# Mutating a nanobody against a RelE/ParE family toxin

The binder covered a surface formed by the first strand and neighbouring helices of a bacterial type II toxin-antitoxin system toxin of the RelE/ParE family. This surface mixed hydrophobic side chains with charged ones.

Target sequence: MSYSLRIKGSAVKALRRIPKTDRVRLIEAIDRLAAEPAAGGVLKGEFQGLRRLRVGSYRIIYEVDQGELTILVVRIGHRKDVYR

Starting nanobody sequence: QVQLVESGGGLVQAGGSLRLSCAASGYTSDILSMGWFRQAPGKEREGVAAMGAFGVAKLYADSVKGRFTISRDKGKNTVYLQMDSLKPEDTATYYCAAWTLSGDFSSYDQWGQGTQVTVSS

Here is the predicted structure of the unmutated complex.
Amino acid sequence: MSYSLRIKGSAVKALRRIPKTDRVRLIEAIDRLAAEPAAGGVLKGEFQGLRRLRVGSYRIIYEVDQGELTILVVRIGHRKDVYR
Amino acid sequence: QVQLVESGGGLVQAGGSLRLSCAASGYTSDILSMGWFRQAPGKEREGVAAMGAFGVAKLYADSVKGRFTISRDKGKNTVYLQMDSLKPEDTATYYCAAWTLSGDFSSYDQWGQGTQVTVSS
């Protein structure tokens, strides 16, 4: 069973600003979420309902909609900035 | 920018097979996804199959599921559409498309010229 991928426009813009080698790894990690939607850890508090996947110094914040079989990437950023 | 070139279209009898190829060049590291769309005369363009940049995510239109297979060459920026058990209603111009980081953003922002597939009964 394979999930469809969606990426918020703001997350796409963030990817554009990330150096090429890190960007390629992030794109691969996003693709792999279609096969492993639970790979990221569950977030709590203000980010309840979302998951975080770690890729080097970067984080991918995403949600999983099991009913629609959809992964929505909400944020991408450096670990020091992504939670703001 | 990314440039996309399709090949492999042609005339085939119903029940036959074709394999389409789409070669990508340019800033291919900016590709998020590649896919195939089709449009028959007088009809709206429709999605056929899509695949994530690393070949993990795959989606198919219901009308082609089980008959068409999207794939890629590892190490090359070429995506394929294997079309089996072809039907006359599969007749259309097939377009390769890419969703990339490079444009003023939309889902699929780079498109090939199209290749004709004609399925005779």

All structures and outcomes were computed, with nothing measured in a laboratory. Each step mutated the reference, meaning the best design so far, and only improvements were carried forward. Nanobody residues were numbered sequentially along the chain.

## Leucine 32 to aspartate

Against the reference, leucine 32 to aspartate was predicted to leave a much poorer binder. In CDR1, Leu32 had rested against target Ile7 and Ile27, and the variant could not be placed reliably. Burying a charge in this hydrophobic patch was probably costly.

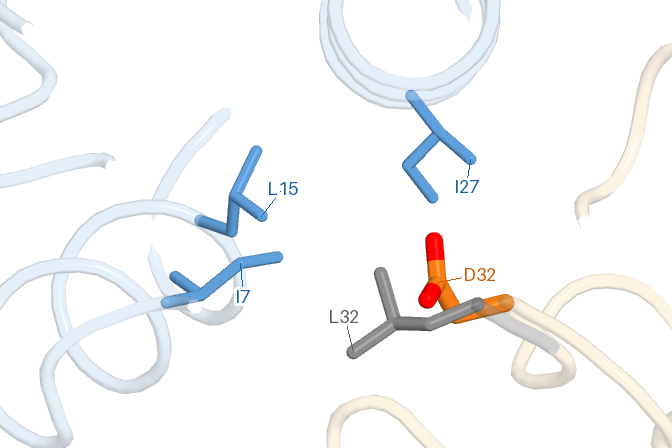
Leucine 32 to aspartate is overlaid on the earlier pose near target Ile7, Leu15 and Ile27, with the old side chain gray, the new one orange and target residues blue. Dashes in these pictures mark polar contacts in a single prediction; only those that persist from model to model count as bonds in the text.

## Phenylalanine 54 to glutamine

With phenylalanine 54 changed to glutamine, predicted affinity fell sharply. This CDR2 ring had lain against target Ile27, Glu28 and Asp31, while its backbone hydrogen-bonded to Asp31. No dependable complex emerged, suggesting that a flexible polar side chain could not replace the ring's broad nonpolar face.

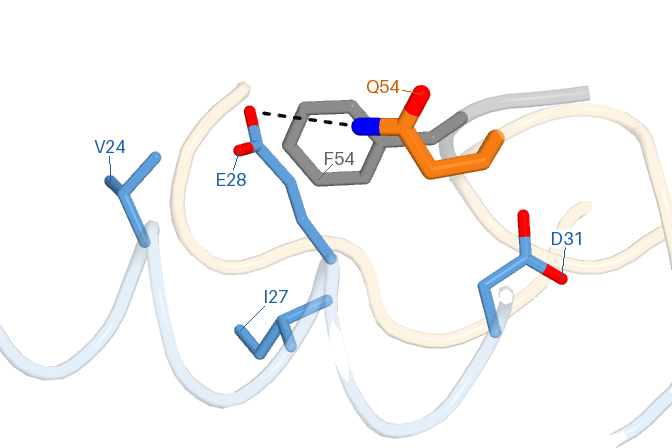
Phenylalanine 54 to glutamine is shown with target Val24, Ile27, Glu28 and Asp31.

## Glycine 52 to alanine

Glycine 52 to alanine was a large predicted setback. Gly52 of CDR2 had only grazed target Asp31, yet the variant's binding mode was uncertain. So light a contact did not explain the loss; the methyl group may have crowded the loop.

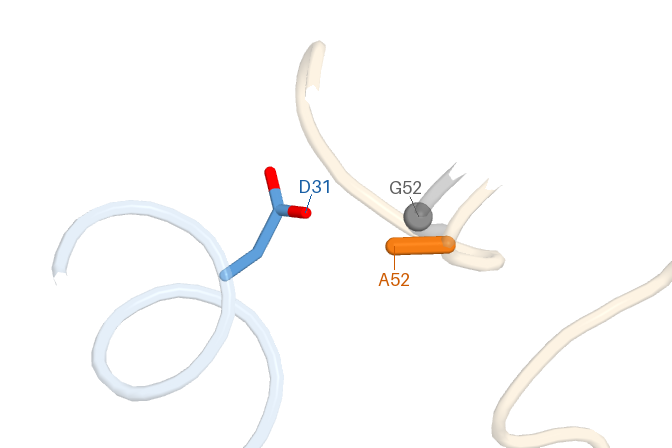
Glycine 52 to alanine is shown with target Asp31.

## Tryptophan 99 to tyrosine

Tryptophan 99 to tyrosine was flagged as probably neutral for affinity and was not kept. In CDR3, Trp99 had packed against target Ile7, whereas the smaller tyrosine only brushed Leu5, Arg6 and Ile7.

Binder Ala57 traded target Leu5 for Ala34, and binder Leu59 reached target Tyr3. These shifts may have offset the loss of binder Asp30's salt bridge to target Arg23 and binder Gly103's backbone hydrogen bond to target Arg16.

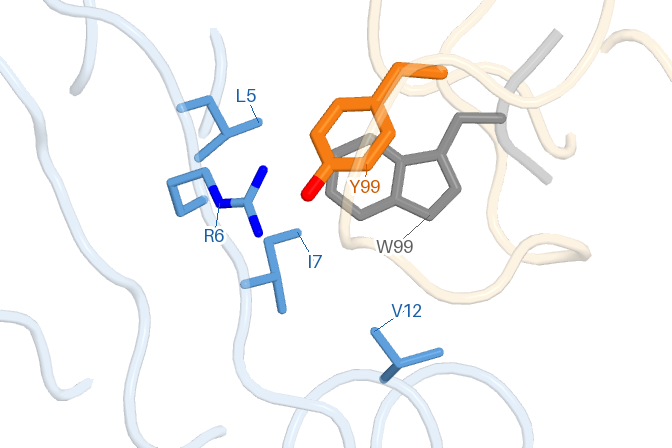
Tryptophan 99 to tyrosine is shown with target Leu5, Arg6, Ile7 and Val12.

## Alanine 57 to asparagine

Alanine 57 to asparagine was predicted to give a better binder, which became the reference. This CDR2 position kept its backbone hydrogen bond to target Asp31 and exchanged Leu5 packing for contacts with Ser2, Ala34 and Ala35. It also hydrogen-bonded to target Ser2 and the Tyr3 backbone, so a compact amide appeared to suit this polar edge.

Binder Leu59 gained target Tyr3 and binder Trp99 gained target Leu5, while binder Phe54 stopped packing against target Asp31.

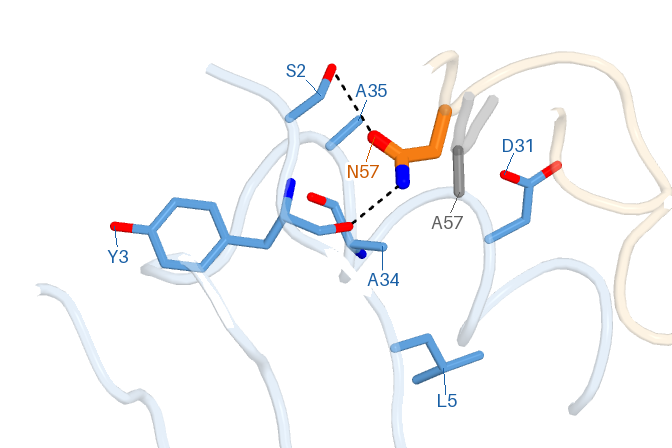
Alanine 57 to asparagine is shown with target Ser2, Tyr3, Leu5, Asp31, Ala34 and Ala35.

## Leucine 59 to glutamine

When leucine 59 became glutamine, modelled affinity dropped steeply. Leu59 of CDR2 had covered target Ser2, Tyr3 and Ser4. Glutamine instead hydrogen-bonded to the Tyr3 backbone, and binder Asn57 lost target Ala35. The new bond apparently did not repay the lost packing.

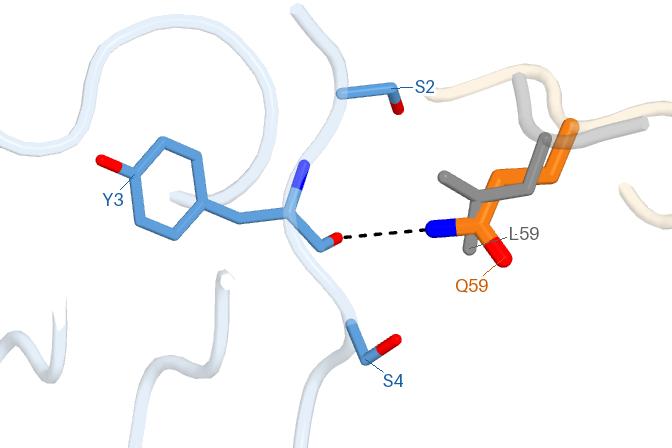
Leucine 59 to glutamine is shown with target Ser2, Tyr3 and Ser4.

## Asparagine 57 to alanine and leucine 59 to glycine

Asparagine 57 to alanine with leucine 59 to glycine amounted to a predicted setback. Ala57 returned to target Leu5 but lacked the hydrogen bonds to Ser2 and Tyr3, while Gly59 held no lasting contact. Binder Leu32 and Phe54 gained packing, and binder Trp99 lost some. A looser hold on the target's N-terminus plausibly explained the decline.

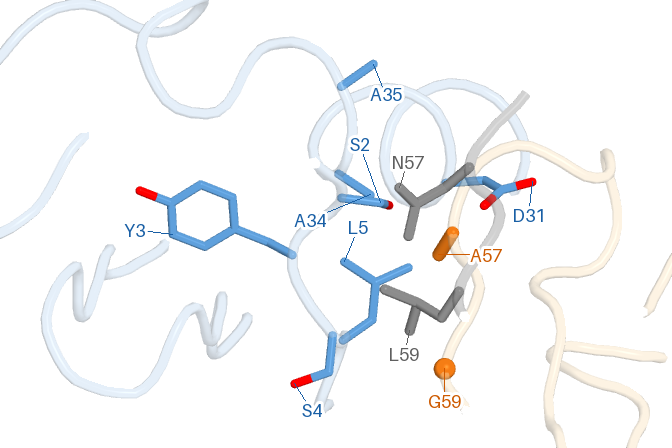
Asparagine 57 to alanine and leucine 59 to glycine are shown with target Ser2 to Leu5, Asp31, Ala34 and Ala35.

## Glycine 55 to aspartate

Glycine 55 to aspartate was flagged for a large predicted affinity loss. The backbone of this CDR2 glycine had hydrogen-bonded to target Asp31, and the variant found no convincing fit. Repulsion between the two carboxylates, or strain in the turn, could have been responsible.

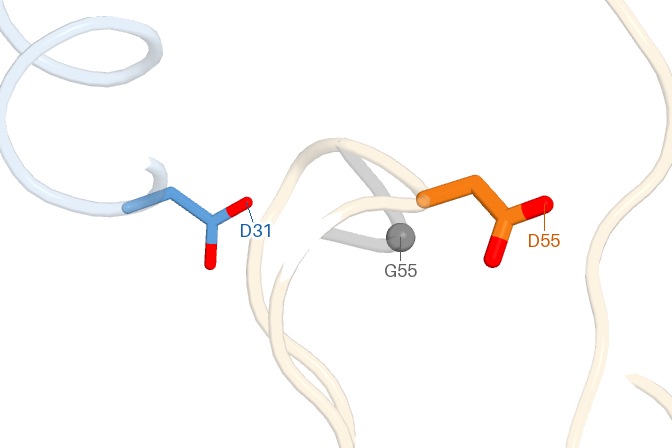
Glycine 55 to aspartate is shown with target Asp31.

## Asparagine 57 to isoleucine

Asparagine 57 to isoleucine was expected to leave a far poorer binder, and no reliable complex was obtained. Isoleucine could not supply side-chain hydrogen bonds to target Ser2 and Tyr3, and its branched shape may have fitted badly beside Ala34 and Ala35.

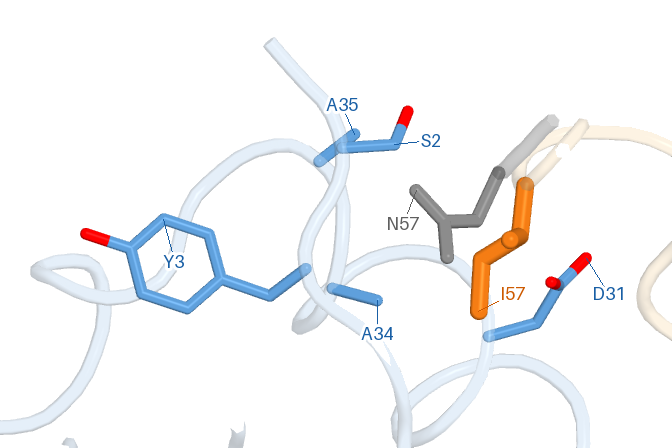
Asparagine 57 to isoleucine is shown with target Ser2, Tyr3, Asp31, Ala34 and Ala35.

## Glycine 52 to alanine and leucine 59 to phenylalanine

With glycine 52 changed to alanine and leucine 59 to phenylalanine, computed affinity fell heavily and the pose became uncertain. Ala52 had already done the same alone, so this step said little about whether a ring could replace leucine against target Ser2, Tyr3 and Ser4.

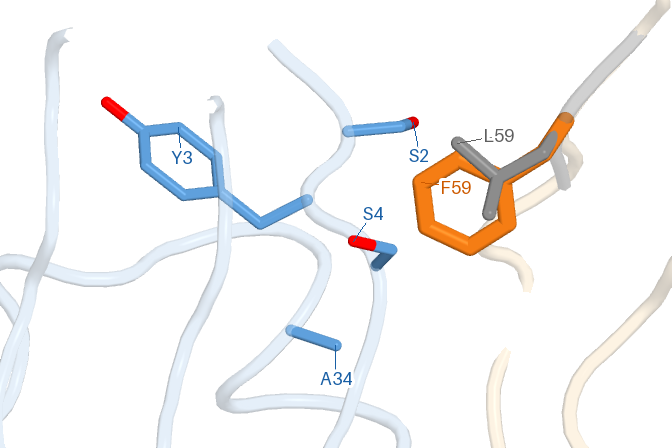
Leucine 59 to phenylalanine is overlaid on the earlier pose near target Ser2, Tyr3, Ser4 and Ala34.

## Valine 56 to isoleucine

Valine 56 to isoleucine was a predicted improvement and entered the reference. Both CDR2 residues packed against target Asp31 and Arg32 and made a backbone hydrogen bond to Asp31. The unchanged contacts left the gain unexplained, although the extra carbon may have covered the helix more fully.

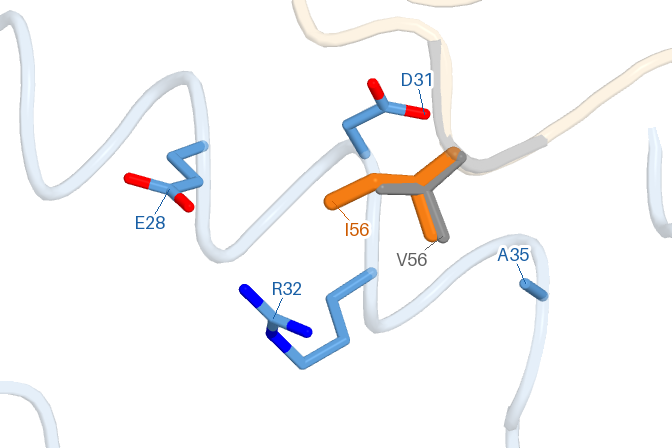
Valine 56 to isoleucine is shown with target Glu28, Asp31, Arg32 and Ala35.

## Glycine 52 to asparagine and isoleucine 56 to histidine

Glycine 52 to asparagine with isoleucine 56 to histidine signalled a large predicted loss of affinity, with no trustworthy placement. Asparagine added bulk where even alanine had been unfavourable, and histidine replaced the aliphatic group against target Asp31 and Arg32. Either could have been the cause.

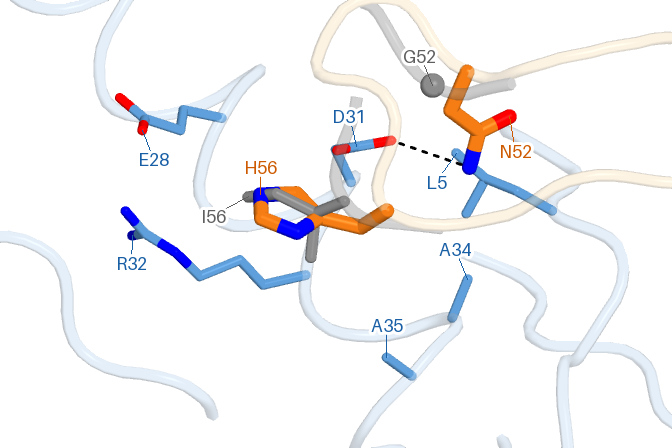
Glycine 52 to asparagine and isoleucine 56 to histidine are shown with target Leu5, Glu28, Asp31, Arg32, Ala34 and Ala35.

## Tryptophan 99 to threonine and phenylalanine 105 to tyrosine

Tryptophan 99 to threonine with phenylalanine 105 to tyrosine was predicted to give a poorer binder. Thr99 gave up tryptophan's packing against target Leu5, Arg6 and Ile7. Position 105, also in CDR3, moved onto those residues from target Gly9 and Val12. Binder Leu32 and Asn57 also lost packing, so one ring seemingly could not do the work of two.

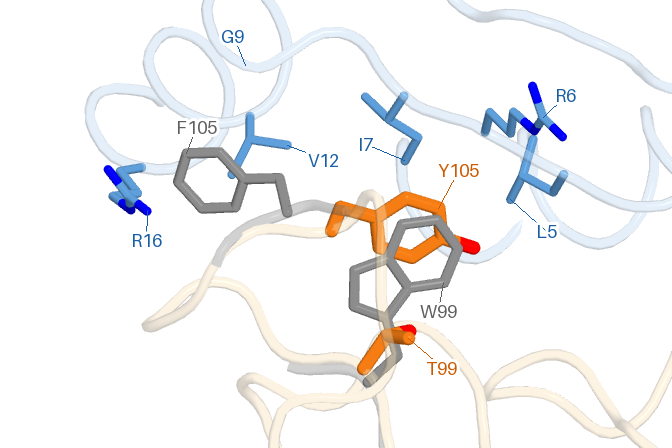
Tryptophan 99 to threonine and phenylalanine 105 to tyrosine are shown with target Leu5, Arg6, Ile7, Gly9 and Val12.

## Asparagine 57 to arginine and lysine 58 to asparagine

After asparagine 57 became arginine and lysine 58 became asparagine, predicted affinity plunged and the complex was poorly defined. Lys58 had bonded to target Ser2 through its backbone, which asparagine could in principle retain. Arginine may have been too long for the neighbouring site, but the mutations were not separated.

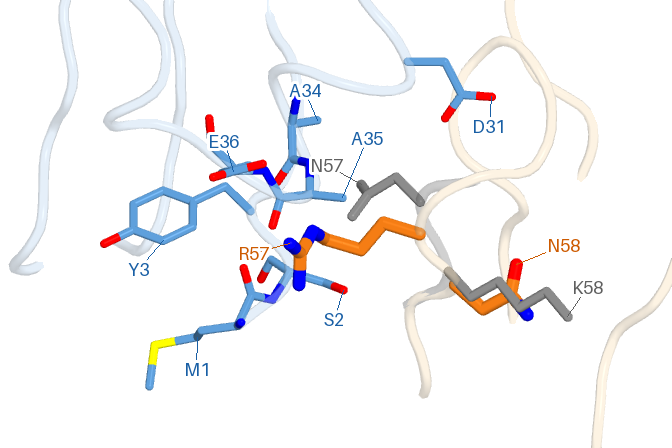
Asparagine 57 to arginine and lysine 58 to asparagine are overlaid on the earlier pose near target Ser2, Tyr3, Asp31, Ala34 and Ala35.

## Phenylalanine 105 to asparagine and serine 106 to asparagine

Phenylalanine 105 to asparagine with serine 106 to asparagine was a predicted improvement, and both were carried forward. Position 105 lost its packing against target Gly9 and Val12. Position 106, previously without a stable contact, now met target Arg6 and Ile7 and hydrogen-bonded to the Ile7 backbone. This attachment to the strand may have outweighed the lost ring, though neither mutation was tested alone.

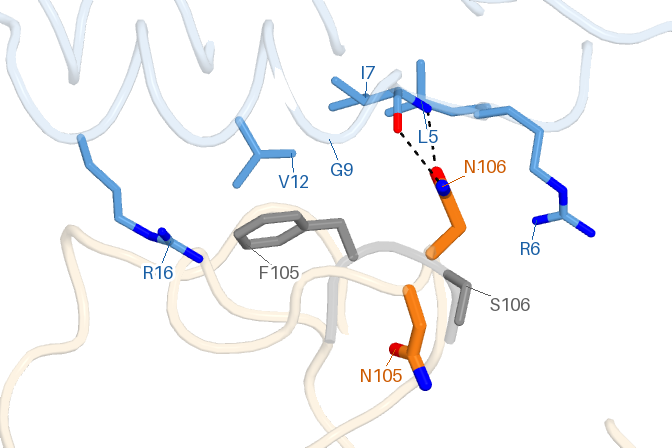
Phenylalanine 105 to asparagine and serine 106 to asparagine are shown with target Arg6, Ile7, Gly9 and Val12.

## Leucine 32 to phenylalanine and asparagine 106 to aspartate

Leucine 32 to phenylalanine with asparagine 106 to aspartate was flagged for a predicted affinity loss. Phe32 added target Leu15 to its contacts with Ile7 and Ile27. Asp106 formed a salt bridge with target Arg6 but lost both the packing and the hydrogen bond to Ile7. That exchange, or crowding by the ring, could have accounted for the decline.

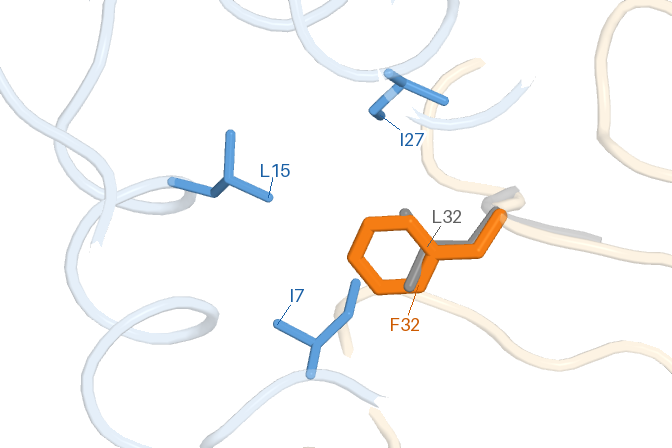
Leucine 32 to phenylalanine is shown with target Ile7, Leu15 and Ile27.

## Serine 29 to lysine and asparagine 57 to glutamate

Serine 29 to lysine with asparagine 57 to glutamate was predicted to leave a much weaker binder. In CDR1, lysine packed against target Lys20 and Val24, which serine had only skimmed. Glu57 hydrogen-bonded to the target's Tyr3 and Ala35 backbones but lost Ser2, and binder Leu59 lost target Tyr3. Each new charge lay near a like one, target Lys20 or Asp31, so repulsion may have contributed.

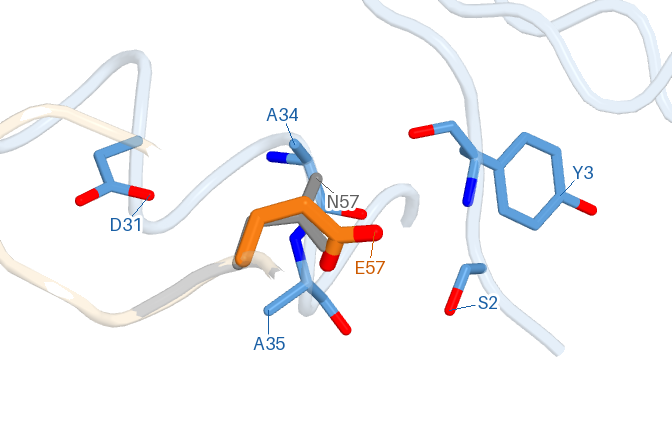
Asparagine 57 to glutamate is shown with target Ser2, Tyr3, Asp31, Ala34 and Ala35.

## Leucine 101 to tyrosine

With leucine 101 changed to tyrosine, modelled affinity fell. This CDR3 position kept its packing against target Leu15 and Arg23 and its backbone hydrogen bond to Arg16. Tyrosine added packing against target Arg16 and Ile27 and a hydrogen bond to Arg23, but binder Asp30 lost its salt bridge to Arg23. That loss had been tolerated in the Tyr99 variant, so crowding may also have mattered.

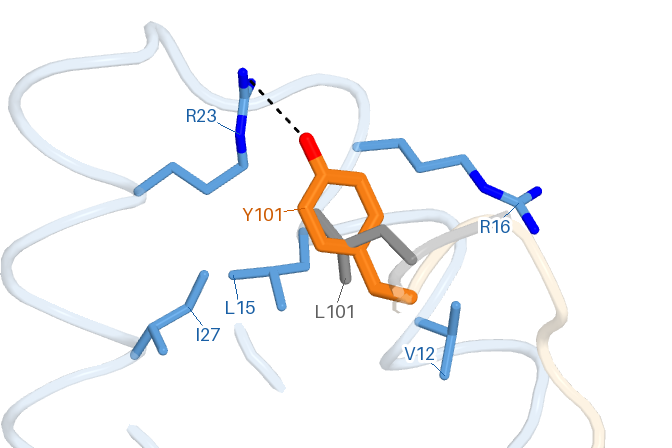
Leucine 101 to tyrosine is shown with target Val12, Leu15, Arg16, Arg23 and Ile27.

## The final design

The best design carried valine 56 to isoleucine, alanine 57 to asparagine, phenylalanine 105 to asparagine and serine 106 to asparagine. It was predicted to bind far better than the start, with a confidently modelled interface.

Final sequence: QVQLVESGGGLVQAGGSLRLSCAASGYTSDILSMGWFRQAPGKEREGVAAMGAFGINKLYADSVKGRFTISRDKGKNTVYLQMDSLKPEDTATYYCAAWTLSGDNNSYDQWGQGTQVTVSS

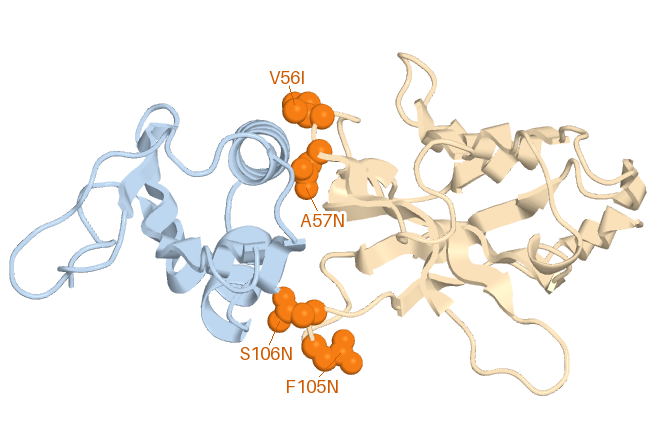
The final complex is shown with the target pale blue, the binder pale orange and the side chains that differ from the start as orange spheres.

## What the target wanted from a binder

The predictions favoured a hydrophobic centre, with binder Leu32, Phe54, Trp99 and Leu101 covering target Leu5, Ile7, Leu15 and Ile27. Tyrosine was also tolerated at binder position 99. At the rim, binder Asp30 and Asp104 paired with target Arg23 and Arg16.

Target Asp31 anchored the backbone of binder residues 54 to 57, and this loop fared best with glycines at 52 and 55 and isoleucine at 56. Along the target's N-terminus and first strand, the predictions favoured leucine at binder position 59 and compact, neutral hydrogen-bonding side chains: Asn57, and Asn106 in company with Asn105.

They disfavoured a charge at binder position 32, glutamine at 54 or 59, added bulk at 52, aspartate at 55, isoleucine at 57 and tyrosine at 101. Long charged side chains at 57 also fared badly, though they were tested only alongside other mutations.